Student: The target is a fatty acid-binding protein from Pectinidae, the scallops: MVEQFLNKWKADITSYSNFDEVMDAMQLEPMARQVFKEKAGTLEYQLDGDTWTALAGVEGLGVRKYVYKLGEEIEGIGLDGVPLKTTSILDGEALIENSTSQKTGIPITITRRVKGDILECTLLVDKKGVQMTYNMTKM

The starting design is a 69-residue minibinder: QKLSKDKLKLVKFVFRFMREAFFDDDDDDDDDDDEKLRRMVESTVKYLMSNGIPEEQARKVISELLKQQ

A model of the two together, with the target as the first chain:
Amino acid sequence: MVEQFLNKWKADITSYSNFDEVMDAMQLEPMARQVFKEKAGTLEYQLDGDTWTALAGVEGLGVRKYVYKLGEEIEGIGLDGVPLKTTSILDGEALIENSTSQKTGIPITITRRVKGDILECTLLVDKKGVQMTYNMTKM
Amino acid sequence: QKLSKDKLKLVKFVFRFMREAFFDDDDDDDDDDDEKLRRMVESTVKYLMSNGIPEEQARKVISELLKQQ
Repeated sequence: MVEQFLNKWKADITSYSNFDEVMDAMQLEPMARQVFKEKAGTLEYQLDGDTWTALAGVEGLGVRKYVYKLGEEIEGIGLDGVPLKTTSILDGEALIENSTSQKTGIPITITRRVKGDILECTLLVDKKGVQMTYNMTKM
Repeated sequence: QKLSKDKLKLVKFVFRFMREAFFDDDDDDDDDDDEKLRRMVESTVKYLMSNGIPEEQARKVISELLKQQ
């Protein structure tokens, strides 16, 4: 069940829907928007017992390491340099990440589902009802 | 000679990203901070050059950012 997530994933930047609208809703800094639109995000999940590791990054820039348990809120620095509070849960086939920006207070939910070699992702800006979809491919 | 405002913003973004990647505070390895700093600077310069920013100007801005810490 969770084993299907335990891979290295690379965003297909051509698969983005609604990117600009979501960036506006999130109030992301202009340079972060440009980098995220032009460079593929990367994501690797590892699991040891009940401890998850997420290696999230941007192509060419490397990764940041996040270590957590499902249901546990952690504090971290997002890829745009902004502090976040994040909780991750598993709901059926979906891995769900709830994050709130400590700069803006804006909450987002990222839902990820594995379909073969594709990790299907939806990013919802919770209070504004604006969302984007994108795919990541298995590396 | 002078970086555009957009390129300066890119330098600042990449510098901040690399700093977080190299100076993870739960890192317990033997690398000293001076060597980590040198590797961070070189990685930042490499990335910026691949994005069309001249090496000399990248290093100048990075040096200024390091002073502001």

Where do they meet?

Tutor: The binder's first helix lays Leu10 and Phe13 against a target helix bearing Met31, Ala32 and Val35. Binder Val14, Phe17 and Met18, with Tyr47 from the second helix, gather around target Leu61 in a loop, while binder Glu20 rests on target Arg64. Every structure and outcome here is computed, and nothing has been measured.

Student: In the first round, does Glu20Asp make the binder attach better?

Tutor: No, it is predicted to attach about as before. The shorter acid still lies against target Arg64 and adds a salt bridge, with no evident benefit. We keep the starting design.

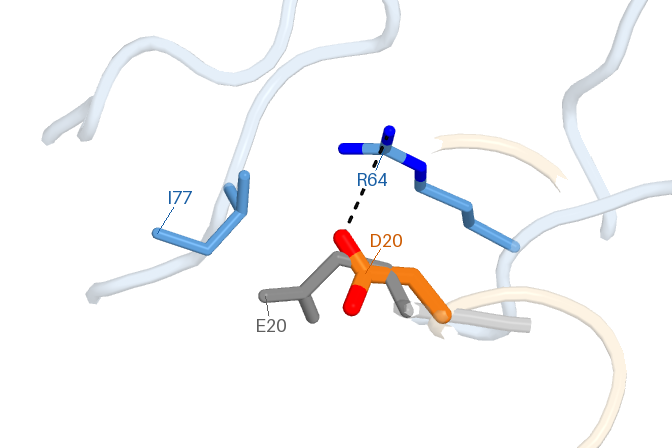
Glu20Asp near target Arg64 and Ile77, with the old side chain gray, the new one orange and target residues blue. Throughout, dashed lines are the polar contacts of just the one model drawn; the description keeps to bonds found in a majority of the models.

Student: Does Met18Ala give a stronger or a weaker binder?

Tutor: A weaker one, in the prediction. Methionine lies against target Leu61, and with alanine the complex has no reliable placement. A methyl group is probably too short to cover that leucine.

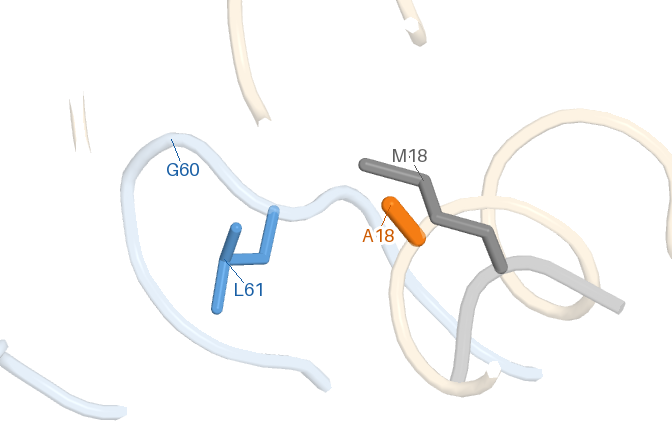
Met18Ala beside target Gly60 and Leu61.

Student: Is Phe13Ile expected to increase affinity?

Tutor: No, a decrease is expected. The phenyl ring touches target Met31, Ala32, Val35 and Asp80, whereas isoleucine leaves the binding arrangement uncertain. Both are hydrophobic, so the ring's size and flat shape seem to matter.

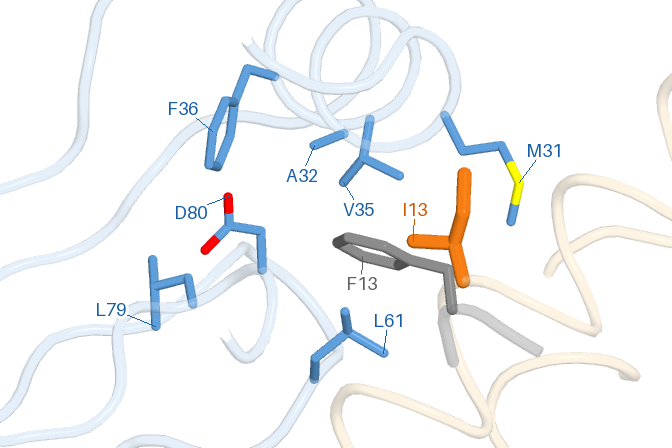
Phe13Ile facing target Met31, Ala32, Val35 and Asp80.

Student: Does Phe17Tyr improve affinity?

Tutor: Yes, predicted affinity improves. The ring stays against target Val58, Leu61 and Leu79, and the residue now hydrogen-bonds to the backbone of Val58 and Gly62. The added hydroxyl plausibly anchors the loop while preserving the nonpolar fit. This becomes the best design so far.

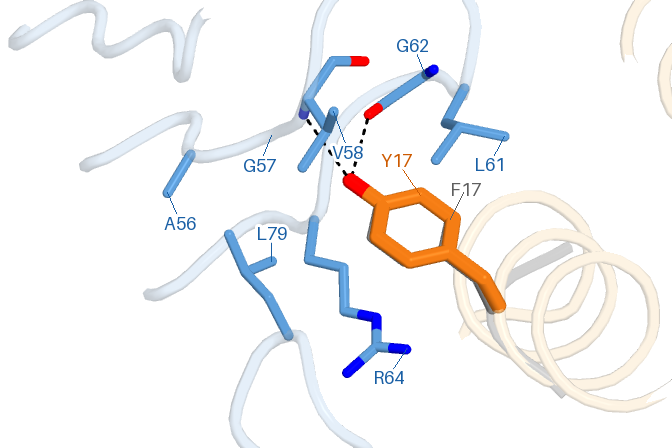
Phe17Tyr among target Val58, Leu61, Gly62 and Leu79.

Student: With Tyr17 in place, does Phe13Gln help the binder attach?

Tutor: No, it is predicted to attach far less well, and no dependable pose emerges. A polar amide is probably a poor substitute for the ring on target Met31, Ala32 and Val35.

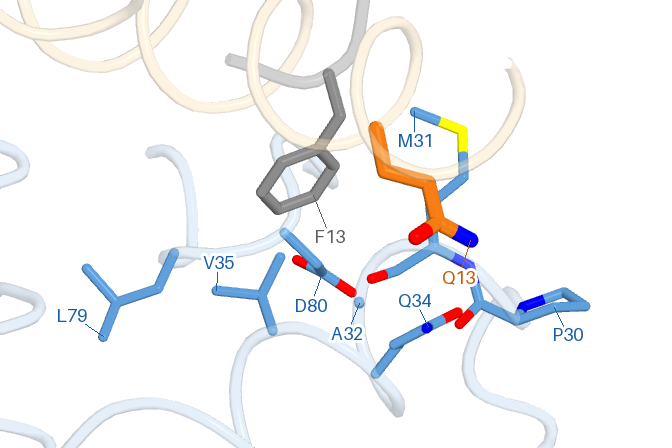
Phe13Gln near target Met31, Ala32 and Val35.

Student: Is Glu20Asp + Asn51Glu stronger or weaker than the best design so far?

Tutor: Stronger, as modelled, so both mutations stay. On the binder's second helix, Asn51 only grazes target Lys39, while Glu51 forms a salt bridge with it. Position 20 goes from resting on target Arg64 to merely brushing it, Ile77 and Gly81. The new charge pair is a tempting explanation, but Asn51Glu is not tested alone.

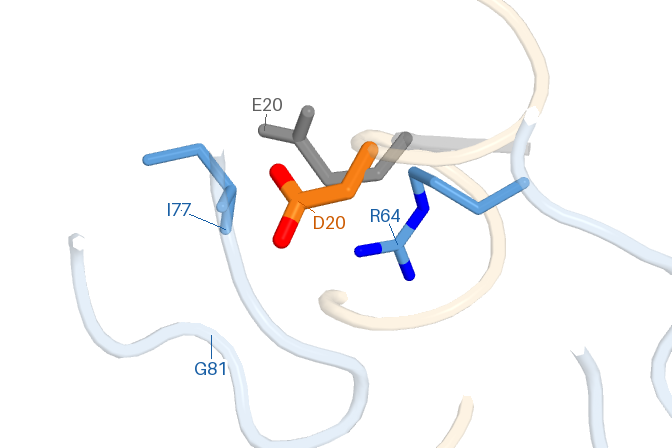
Glu20Asp near target Arg64, Ile77 and Gly81.

Student: Should we expect higher affinity from Met18Ser + Glu51Pro?

Tutor: No, a large decrease is expected. Serine scarcely reaches target Leu61, and proline loses the bridge to Lys39 and may distort its own helix. Contacts shift elsewhere, including a new salt bridge from binder Asp20 to target Arg64, without making up the loss. Either mutation could be responsible.

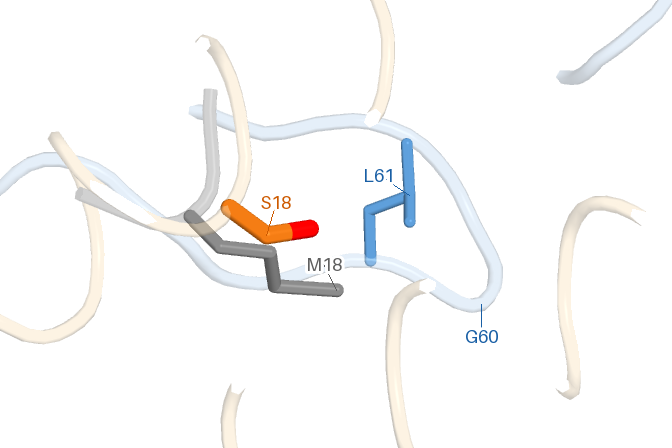
Met18Ser beside target Gly60 and Leu61.

Student: Does Leu10Gln improve affinity?

Tutor: No, computed affinity drops. Both side chains lie against target Met31, so the contacts alone don't explain it. Leucine may simply be the better nonpolar partner for methionine.

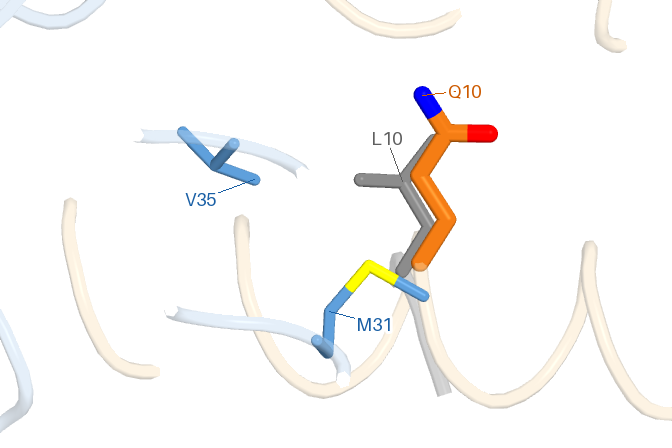
Leu10Gln near target Met31 and Val35.

Student: Does the binder attach better after Tyr47Gln?

Tutor: No, less well, according to the prediction. Glutamine touches target Gly60 and Leu61 just as tyrosine does. The partners are unchanged, but a broad ring may cover the loop better than a flexible amide.

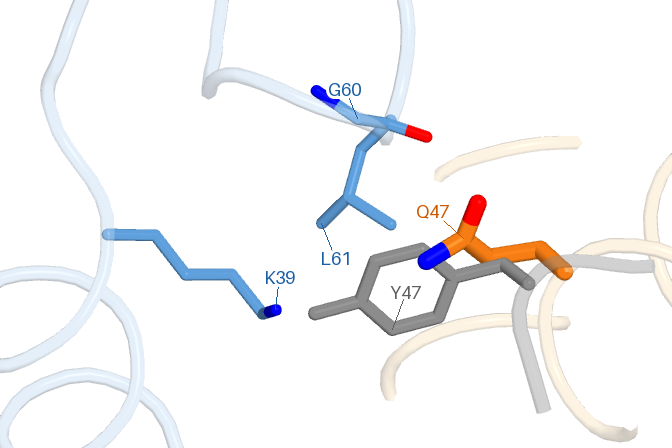
Tyr47Gln near target Lys39, Gly60 and Leu61.

Student: Which describes Tyr17Trp + Tyr47Lys, stronger or weaker?

Tutor: Much weaker in the model, with no trustworthy placement. Both tyrosines meet target Leu61 beforehand. Tryptophan is bulkier and lacks the hydroxyl suited to the loop's backbone, while lysine replaces a ring with a positive charge near target Lys39. Their effects cannot be separated.

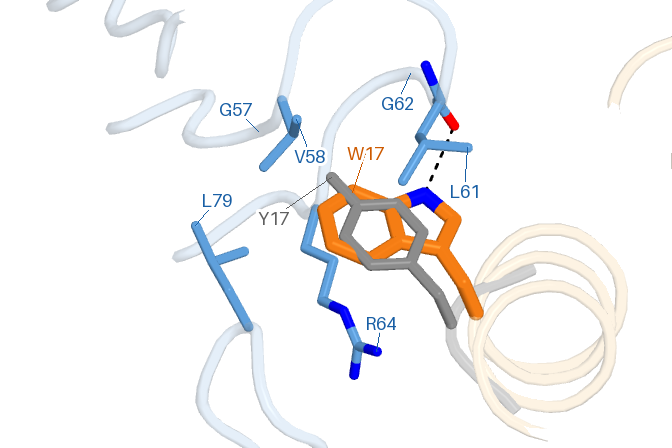
Tyr17Trp among target Val58, Leu61, Gly62 and Leu79.

Student: Is an increase in affinity expected from Met18Ala + Tyr47Phe?

Tutor: No, a large decrease is expected. Alanine loses hold of target Leu61. Phe47 keeps that contact and trades Gly60 for Lys39, while binder Glu51 comes close to the like-charged target Glu38. Met18Ala is the likelier cause, since it also hurts by itself in the starting design.

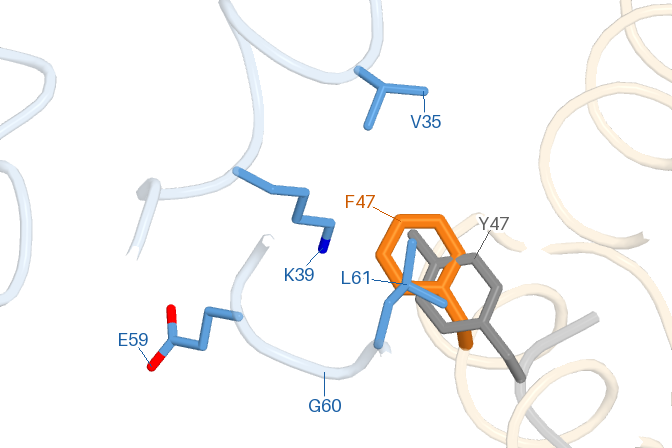
Tyr47Phe near target Lys39, Gly60 and Leu61.

Student: What about Asp6Glu + Glu51Gln: does affinity improve?

Tutor: No, predicted affinity is steady, so we adopt neither. Binder position 6 skims target Met31 before and after, adding a light touch on Gln34. Gln51 gives up the salt bridge and only brushes Lys39. Unless Glu6 compensates, that bridge matters less than it first appears.

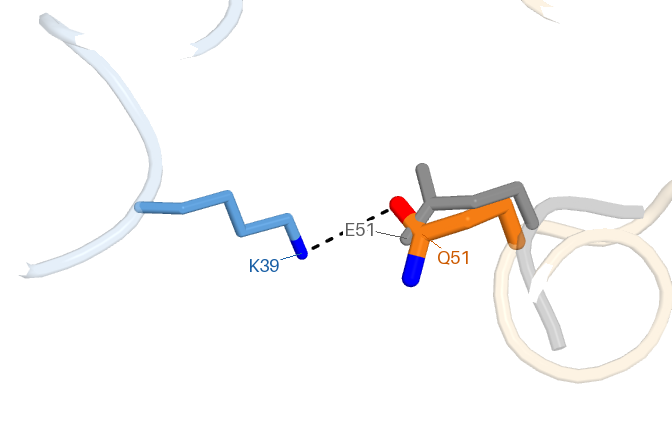
Glu51Gln beside target Lys39.

Student: Does Ala21Asp + Tyr47Phe make it attach better?

Tutor: No, it is modelled to attach less well. Ala21, on the binder's first helix, lightly touches target Val63 and Arg64. Aspartate also grazes Gly62, but makes no salt bridge. Phe47 retains Gly60 and Leu61 and adds Lys39. The contacts show no clear cause, though an unpaired charge beside the loop could be costly.

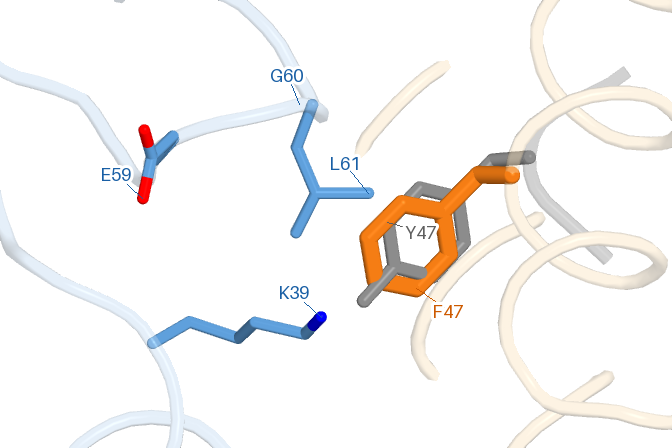
Tyr47Phe beside target Lys39, Glu59, Gly60 and Leu61.

Student: Is Tyr17Glu + Met18Phe a stronger or a weaker binder?

Tutor: A far weaker one is predicted, and its position on the target is unresolved. Glutamate removes the hydrogen-bonding ring and brings a charge toward target Val58, Leu61 and Leu79. That could be enough, so we learn little about replacing methionine with phenylalanine beside Leu61.

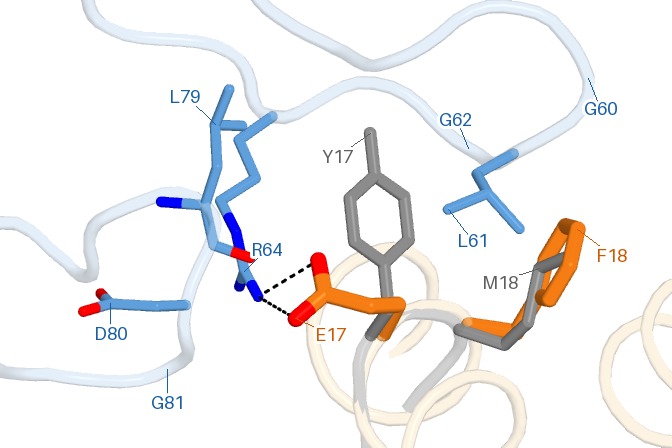
Tyr17Glu + Met18Phe near target Leu61, Gly62 and Leu79.

Student: Is Phe13Tyr expected to raise affinity?

Tutor: No, it is expected to lower it. Tyrosine keeps target Met31, Ala32 and Val35, loses Asp80 and hydrogen-bonds to the backbone of Leu79. Binder Asp20 also bridges to Arg64. The extra bonds do not explain a loss; perhaps removing water from the hydroxyl costs more than they return.

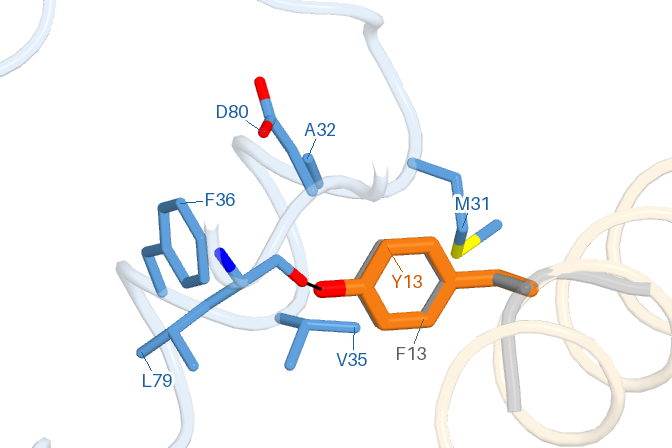
Phe13Tyr near target Met31, Ala32, Val35 and Leu79.

Student: Does Met18Glu + Asp24Gly improve affinity?

Tutor: Yes, computed affinity improves, making this the best design so far. Glu18 still lies against target Leu61 and adds a hydrogen bond to the backbone of Gly62. Gly24, farther along the first helix, drops aspartate's faint contacts with Arg64 and Lys65. Binder Asp20 now bridges to Arg64, Ala21 meets Gly62 and Tyr47 meets Lys39, while Val14 leaves Leu61. Glutamate may preserve methionine's reach while adding a polar anchor, but neither mutation can claim the gain alone.

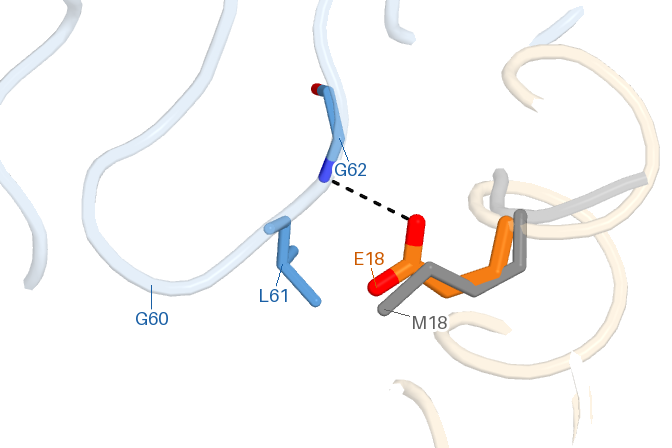
Met18Glu beside target Gly60, Leu61 and Gly62.

Student: On that design, does Tyr47Phe make the binder attach better?

Tutor: No, it is predicted to attach about as before, so tyrosine stays. Either ring lies against target Lys39, Gly60 and Leu61. The hydroxyl seems dispensable here, which points toward the accompanying mutations in the earlier Tyr47Phe pairs.

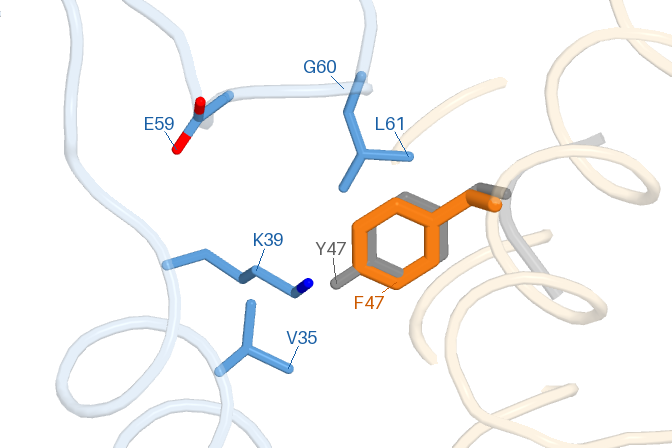
Tyr47Phe near target Val35, Lys39, Gly60 and Leu61.

Student: Which design is best overall?

Tutor: The one carrying Phe17Tyr + Met18Glu + Glu20Asp + Asp24Gly + Asn51Glu. It is predicted to bind far better than the start, with a confidently modelled interface.

Its sequence is: QKLSKDKLKLVKFVFRYERDAFFGDDDDDDDDDDEKLRRMVESTVKYLMSEGIPEEQARKVISELLKQQ

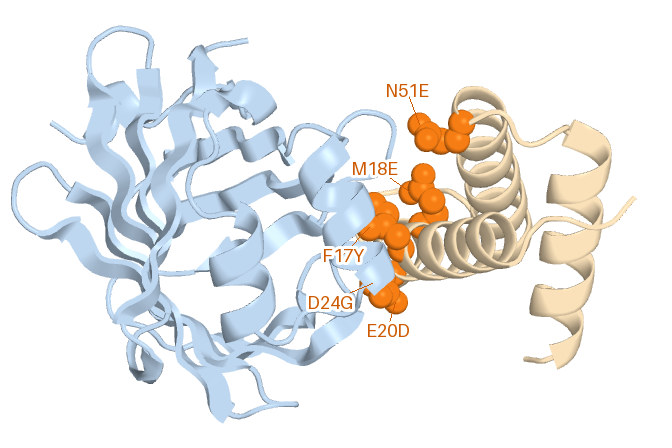
The whole final complex, with the target pale blue, the binder pale orange and side chains that differ from the start as orange spheres.

Student: So what does this target want from a binder?

Tutor: The predictions favor nonpolar cover for the target's Met31 helix: leucine at binder position 10 and phenylalanine at 13. Around the target's Leu61 loop, they favor tyrosine at 17 to combine ring packing with backbone hydrogen bonds, a side chain at 18 long enough to reach Leu61, and either tyrosine or phenylalanine at 47. Glutamate serves at 18, at least alongside Gly24, and small Ala21 sits against target Gly62.

At the edges, binder Asp20 and Glu51 pair with target Arg64 and Lys39, but the case for these bridges is weaker. The first also appears in poorer designs, and the second can be lost in a variant with unchanged predicted binding. Glu51 also lies near the like-charged target Glu38.

The predictions argue against glutamine at 10, 13 or 47, isoleucine or tyrosine at 13, and alanine at 18. Tryptophan or glutamate at 17, serine or phenylalanine at 18, aspartate at 21, lysine at 47 and proline at 51 appear only in losing pairs, so they are suspect without being individually to blame.